The target is a bacterial DUF433 domain-containing protein.

Target sequence: MAANRISRNPAILGGKPCITGTRIPVTTILEMLEDGLFFDDIVRDYYPQLSAADIKACLEYAKTVADDV

Starting nanobody, numbered sequentially along its chain: QVQLVESGGGLVQAGGSLRLSCAASGSTSGVINYGWYRQAPGKQRELVAAIYSDGGIDYGDFVKGRFTISRGNAKNTVYLQMNSLSVEDTAVYYCAAIRRPRSGRLLGYWGQGTQVTVSS

The predicted pose of the binder on its target:
């Protein structure tokens, strides 16, 4: 089974969705995107450990939540 | 404005230890995490360790228990204790911080780096 790039762990930030293997919340990435940063800006200037796929996963998570009416 | 100054780098034999320090000054309230990153010639910058405001810690996979990130009692200093060093650990080590100001965008800050050289 492919690794899930977004996960919740009650011991990490009270279960907030985070990029798997990190304590970086999805919402932090969404804030950076909202502020006009491109994927490359986020990786270069903030979180070099992340990949474009990790940032894309944050958007996919948000799309899933938005579709859940 | 946050200024980050690294120190403690140098030349060390394989198997040895070094302790890096990062002094943070300026408007350090609202920092959500500090981190140590490294970059060897011809390689991309990679996470060594991150410490978050809730006390949580992430390490790069290559660390394998050899390094420890910590904060000083005054909270404006971040340390990286590096043990069991090998030639592959040779790199410039950078301190980094991400700050959430009271208003406005998240801000990223980087120090100028300190060289660590491990000889065989």
């Amino acid at each position: 089974m492919a690794a899930n790039r977004i996960s919740r762990n009650p011991a990490i930030l009270g279960g907030k969705p985070c990029i798997t293997g990190t304590r970086i919340p999805v919402t932090t990435i969404l804030e950076m995107l909202e502020d006009g940063l491109f994927f490359d800006d986020i990786v270069r200037d903030y979180y070099p450990q992340l990949s474009a796929a990790d940032i894309k996963a944050c958007l996919e998570y948000a799309k899933t939540v938005a579709d859940d009416v | 404005q946050v200024q980050l100054v690294e120190s403690g780098g140098g030349l060390v034999q394989a198997g040895g230890s070094l302790r890096l320090s990062c002094a943070a000054s300026g408007s350090t309230s609202g920092v959500i995490n500090y981190g140590w990153y490294r970059q060897a010639p011809g390689k991309q910058r990679e996470l060594v360790a991150a410490i978050y405001s809730d006390g949580g810690i992430d390490y790069g996979d290559f660390v394998k228990g050899r390094f420890t990130i910590s904060r000083g009692n005054a909270k404006n200093t971040v340390y990286l204790q590096m043990n069991s060093l090998s030639v592959e650990d040779t790199a410039v080590y950078y301190c980094a911080a991400i700050r959430r100001p009271r208003s406005g965008r998240l801000l990223g800050y980087w120090g100028q780096g300190t060289q660590v050289t491990v000889s065989s």

All structures and binding changes described here are computed predictions, and none has been checked by experiment.

## Mutant 1: I98→Y + R105→K

In the binder's CDR3, I98 rests against target Y46 and Y47, while R105 touches target D35 and hydrogen-bonds to its backbone. The double mutant ranks far lower than the start, which remains the current lead. No reliable complex emerges. Tyrosine may crowd the target's rings, but its effect cannot be separated from the lysine's.

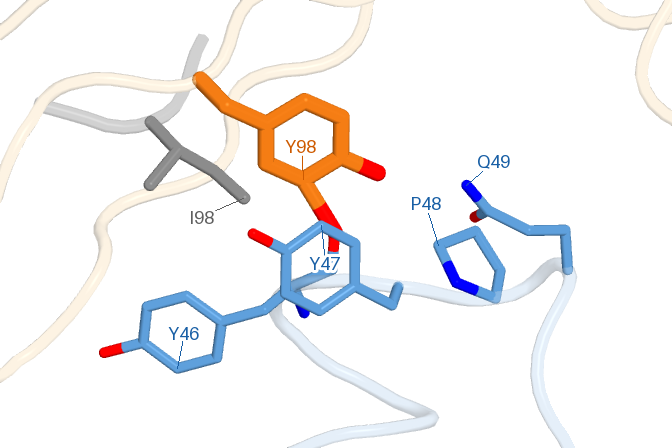
I98→Y, with the old side chain gray, the new one orange, and target Y46, Y47, P48 and Q49 blue. Only one of the repeated predictions is pictured each time, with dashes for its possible hydrogen bonds; the text goes by what most predictions agree on, which may be fewer bonds.

## Mutant 2: N33→E

N33 in CDR1 hydrogen-bonds to target Y47. With glutamate, predicted binding is improved, and this mutant becomes the current lead. E33 keeps the bond and also lies against Y47, probably because its longer side chain offers more surface while its carboxylate accepts the tyrosine's hydrogen bond.

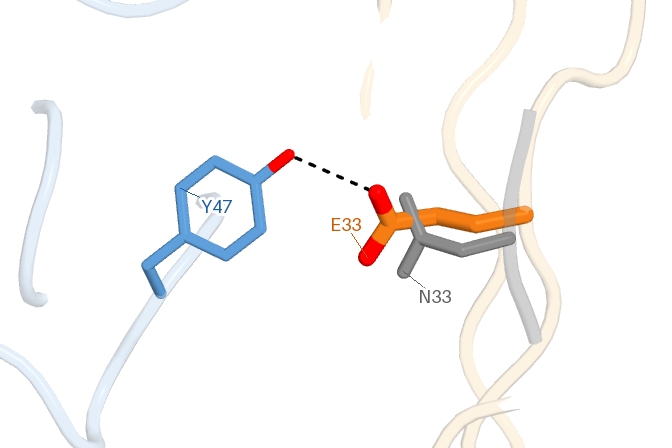
N33→E beside target Y47.

## Mutant 3: G108→P

G108 in CDR3 only grazes target D45 and Y46. Predicted affinity increases with proline, and the mutation is carried forward. P108 sits against both residues, so its ring plausibly fills space at the end of their helix and may also stiffen the binder's loop.

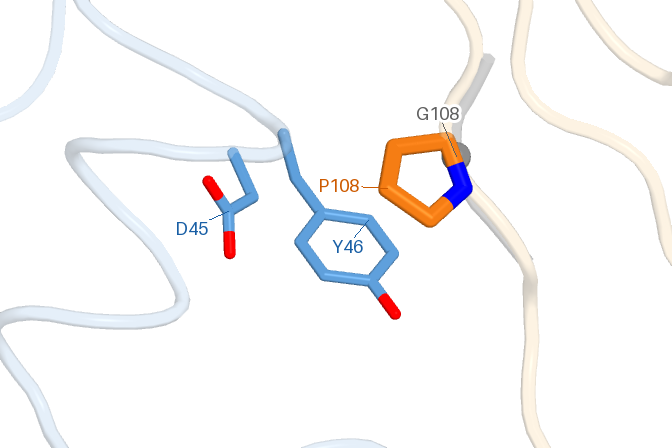
G108→P beside target D45 and Y46.

## Mutant 4: R100→N

R100 in CDR3 forms a salt bridge with target E31. The asparagine mutant is expected to be a much weaker binder and is dropped. N100 makes no lasting target contact, presumably lacking both the reach and the positive charge to pair with the glutamate.

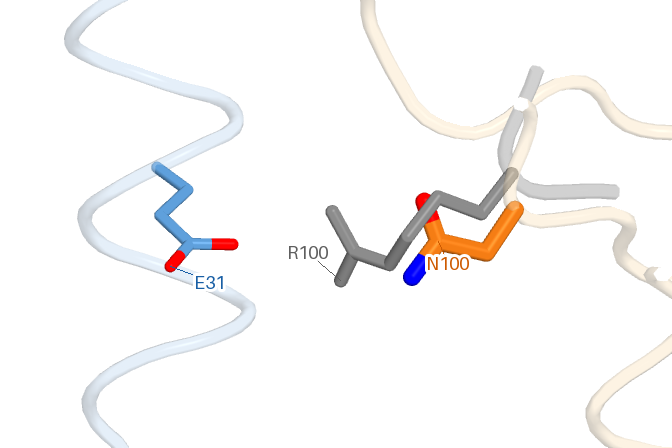
R100→N near target E31.

## Mutant 5: P108→M

The binder's P108 rests on target D45 and Y46. Methionine ranks far lower, so proline stays. The mutant cannot be placed on the target with confidence, though a long, flexible side chain may be a poor substitute for a compact ring that constrains the backbone.

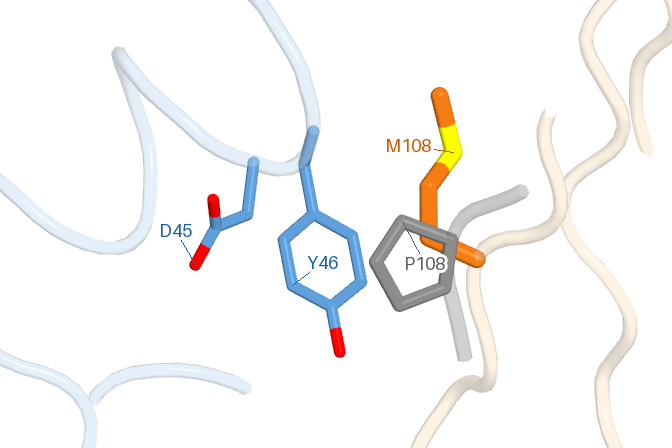
P108→M with target D45 and Y46.

## Mutant 6: Y52→F + P108→L

Y52 in CDR2 lies against target R23, and binder P108 against target D45 and Y46. Predicted binding is greatly reduced, and the pair is rejected. There is no dependable bound structure to inspect. Losing proline is a plausible cause given mutant 5, but this pair alone cannot establish it.

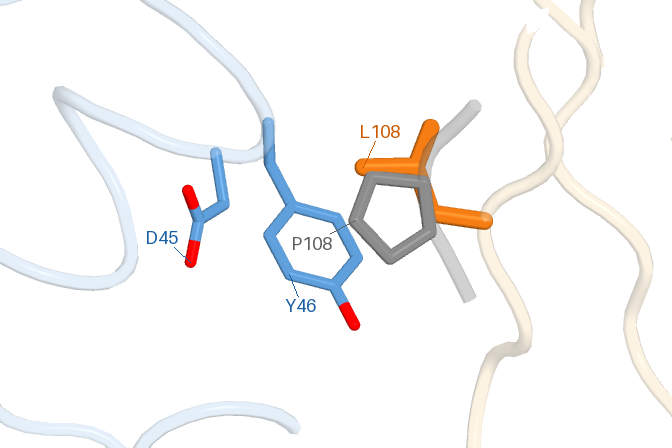
P108→L with target D45 and Y46.

## Mutant 7: Y52→F + D58→E

Both CDR2 residues touch target R23; D58 also hydrogen-bonds to its backbone and contacts target T22. Predicted binding is essentially unchanged, and the current lead stands. F52 still meets R23, while E58 keeps the T22 contact and the hydrogen bond but no longer nestles against R23. The tyrosine hydroxyl seems dispensable, which points toward P108→L as the problem in mutant 6.

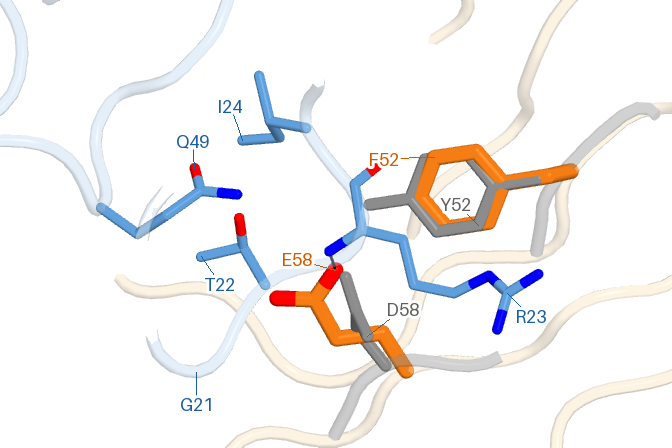
Y52→F and D58→E with target G21, T22, R23, I24 and Q49.

## Mutant 8: I98→M + L107→F

In CDR3, I98 contacts target Y46 and Y47, while L107 merely brushes Y46. Predicted affinity decreases sharply, and neither mutation is kept. M98 reaches both tyrosines and F107 remains peripheral, but binder E33 loses its close fit to target Y47, as does binder D58 to target T22. The binder may sit differently, through either mutation or both.

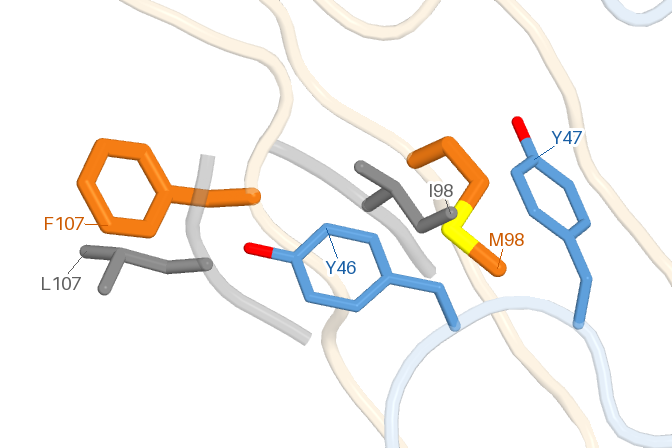
I98→M and L107→F near target Y46 and Y47.

## Mutant 9: I98→A

Binder I98, against target Y46 and Y47, now changes alone. The mutant ranks far lower, and isoleucine is retained. A98 has no stable target contact, and a new contact between binder L106 and target Y46 does not compensate. The two rings appear to need more hydrophobic bulk than a methyl group supplies.

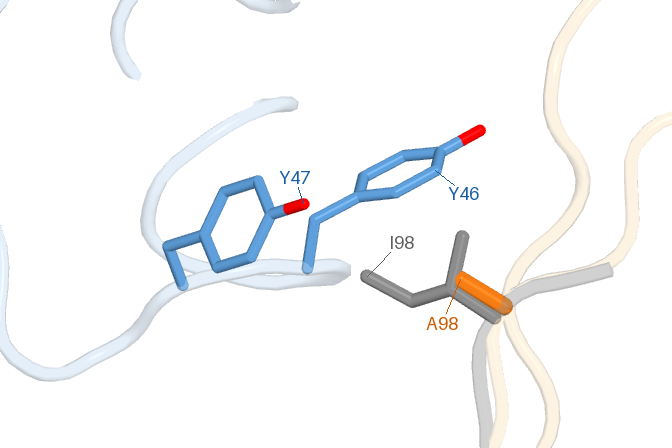
I98→A near target Y46 and Y47.

## Mutant 10: D58→G

Binder D58 contacts target T22 and R23 and hydrogen-bonds to the R23 backbone. Glycine ranks about level with the current lead and is not adopted. Those contacts disappear, while binder D54 gains one with target L13. Either that offsets the loss, or the aspartate contributes little overall.

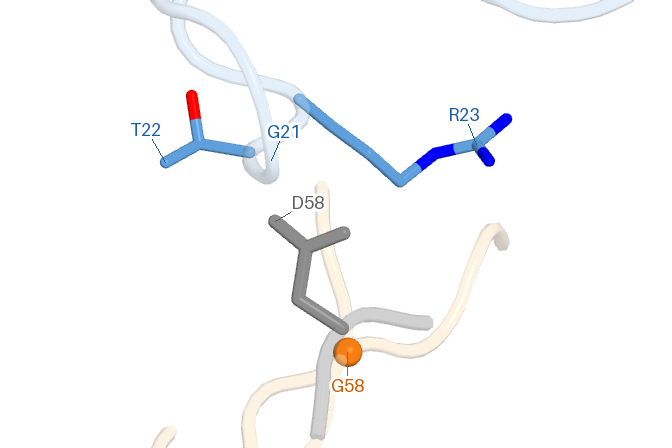
D58→G beside target G21, T22 and R23.

## Mutant 11: Y52→F + P101→G

Binder Y52 leans on target R23, whereas P101 in CDR3 has no persistent target contact. This mutant is expected to be a stronger binder and becomes the current lead. F52 keeps the R23 contact and G101 gains none, so contacts do not explain the improvement. Glycine might let the loop settle more favorably, but neither mutation is tested alone.

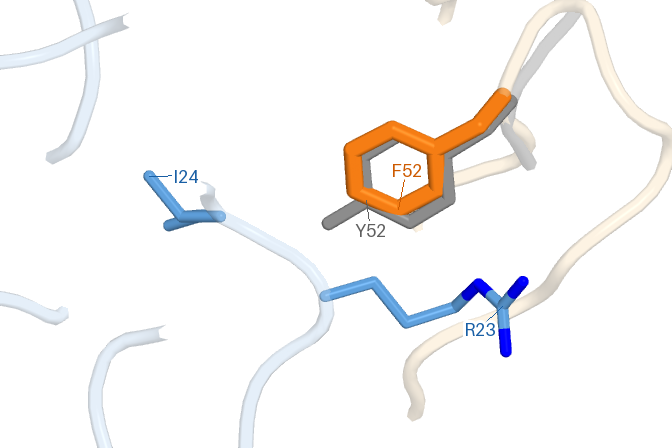
Y52→F beside target R23 and I24.

## Mutant 12: L106→Q

L106 in CDR3 sits against target M32, and its backbone hydrogen-bonds to target Y46. With glutamine, predicted binding is strongly reduced, so leucine stays. No trustworthy binding arrangement is found. A polar amide probably suits the nonpolar surface of the methionine poorly.

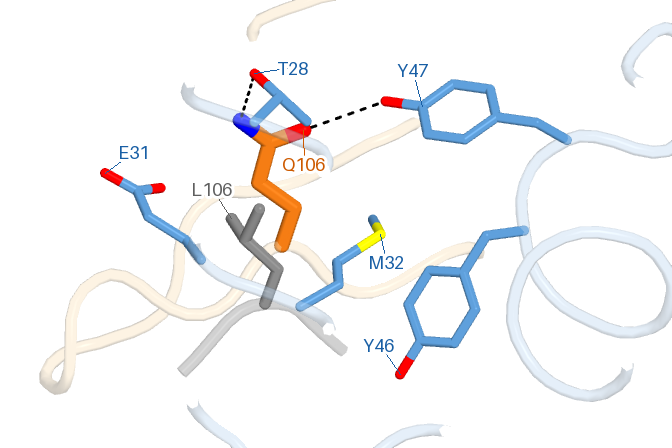
L106→Q among target T28, E31, M32, Y46 and Y47.

## Mutant 13: E33→F + I57→Q

Binder E33 touches and hydrogen-bonds to target Y47, while I57 in CDR2 hardly reaches target R23. The pair ranks far lower and is discarded. Its placement on the target is uncertain. Phenylalanine's side chain cannot make the hydrogen bond, a plausible cause, although I57→Q may contribute.

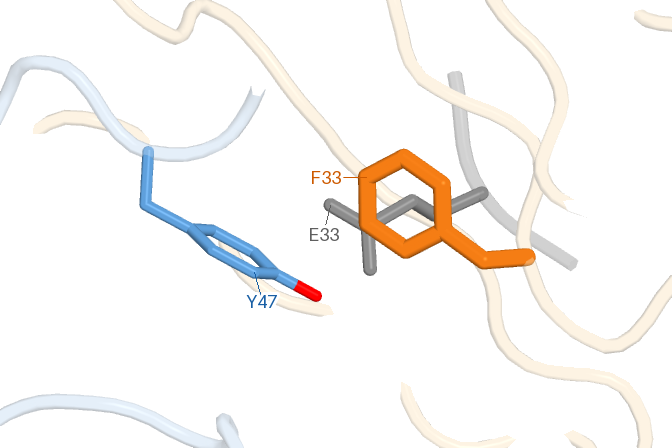
E33→F beside target Y47.

## Mutant 14: P108→G

This reversion removes the binder's proline from its place against target D45 and Y46. Predicted affinity decreases steeply, and the current lead keeps P108. Glycine again only skims both residues, supporting the idea that the ring supplies useful contact, rigidity or both.

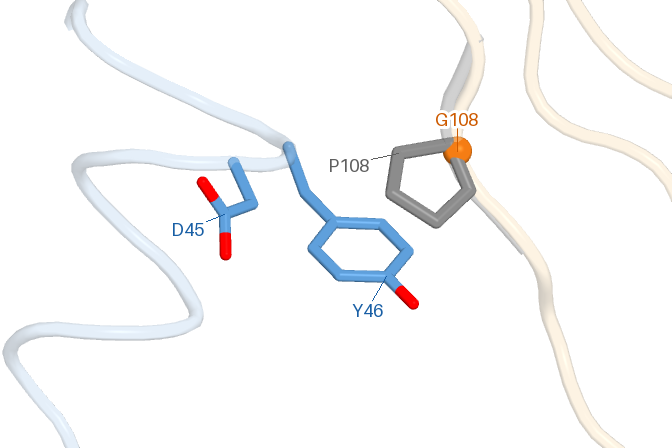
P108→G with target D45 and Y46.

## Mutant 15: D58→E + L106→T

Binder D58 engages target T22 and R23, and binder L106 engages target M32 and Y46. The mutant is expected to be a far weaker binder and is set aside. E58 behaves as in mutant 7. T106 keeps the backbone bond to Y46 but loses M32, and framework W110 no longer rests against target D45. Since E58 was tolerated earlier, the small, polar threonine is the likelier cause.

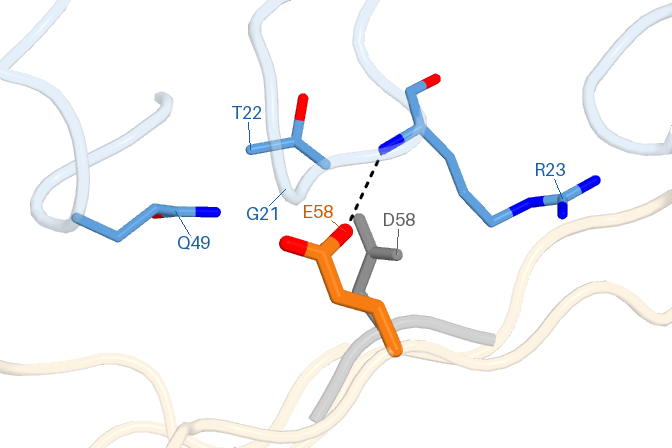
D58→E with target G21, T22, R23 and Q49.

## Mutant 16: I57→L + L106→I

Binder I57 grazes target R23, while L106 contacts target M32 and bonds to target Y46. The mutant ranks lower, leaving the current lead in place. L57 stays marginal. I106 keeps both interactions and fits more closely against Y46, but binder W110 again loses its close fit to target D45. Branching near the backbone, shared with threonine, may shift CDR3, though I57→L cannot be excluded.

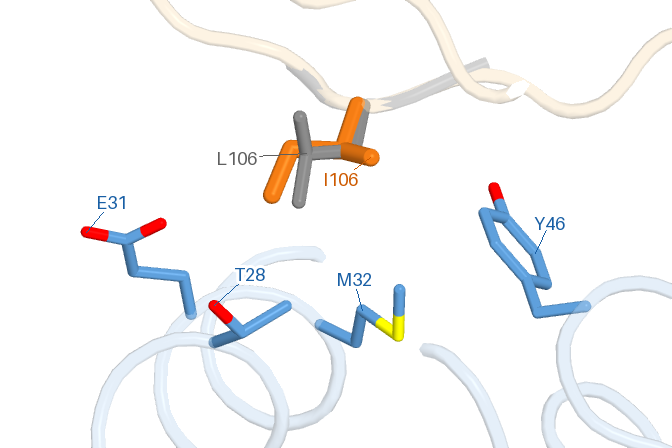
L106→I among target T28, E31, M32 and Y46.

## Mutant 17: F52→E

The binder's F52 lies against target R23. Predicted binding is greatly reduced with glutamate, and phenylalanine stays. No credible complex forms in the model, despite the possible charge pairing. The arginine may favor a flat ring here, especially with binder D54 and D58 already supplying negative charge.

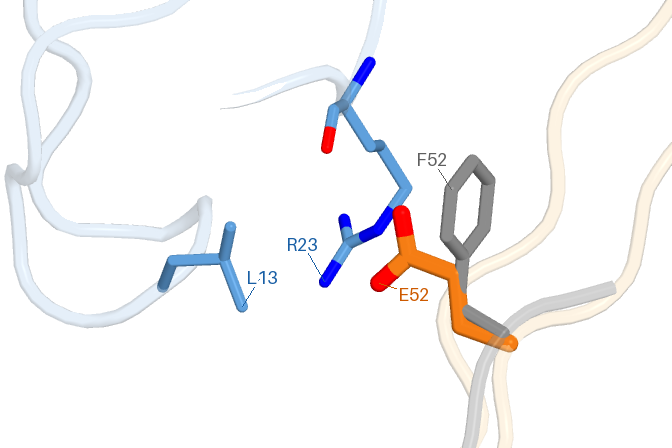
F52→E laid onto the earlier design's pose, near target L13 and R23.

## Mutant 18: F52→N

A neutral amide now replaces the same binder ring against target R23. This mutant ranks far lower and is not kept. Its bound position is also unresolved. Because a neutral replacement suffers too, losing the aromatic surface is a likelier explanation than charge alone.

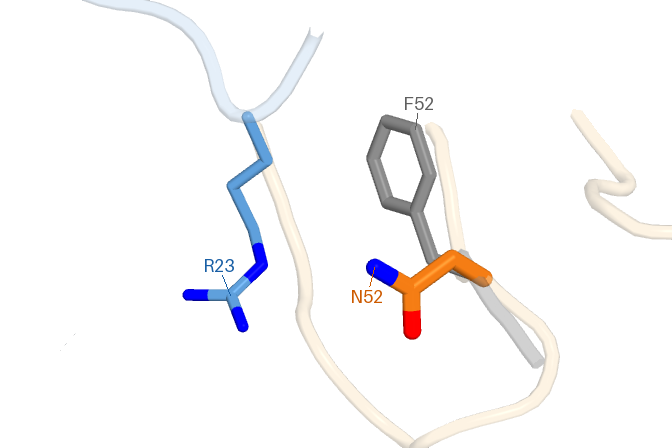
F52→N laid onto the earlier design's pose, near target R23.

## The resulting design

The best design is mutant 11, carrying N33→E + Y52→F + P101→G + G108→P. It ranks far higher than the start, and its interface is predicted with confidence.

Final sequence: QVQLVESGGGLVQAGGSLRLSCAASGSTSGVIEYGWYRQAPGKQRELVAAIFSDGGIDYGDFVKGRFTISRGNAKNTVYLQMNSLSVEDTAVYYCAAIRRGRSGRLLPYWGQGTQVTVSS

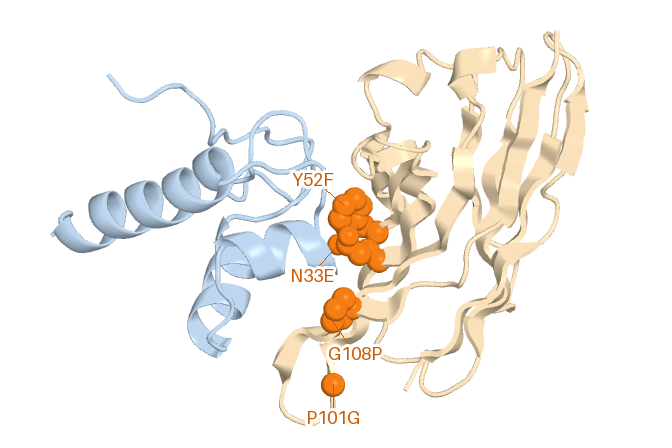
The final complex, with the target pale blue, the binder pale orange and side chains that differ from the start as orange spheres.

## What this target wants

The predictions favor a binder that surrounds target D45, Y46 and Y47 with glutamate at 33, isoleucine at 98 and proline at 108. They also favor leucine at 106 against target M32, arginine at 100 for target E31, and an aromatic ring at 52 against target R23. Binder position 58 seems tolerant, and glycine at 101 is favored in combination with F52.

Other modelled contacts are never tested individually. Binder D54 forms a salt bridge with target R23, binder R105 meets target D35, and framework Y37, L47 and W110 together cover target D45, P48 and Q49.

The predictions argue against replacing binder P108, shrinking I98, giving up the R100 salt bridge, or putting polar, nonaromatic side chains at 52 or 106. Tyrosine or methionine at 98, phenylalanine at 33 and isoleucine at 106 also deserve caution, although that evidence comes only from double mutants.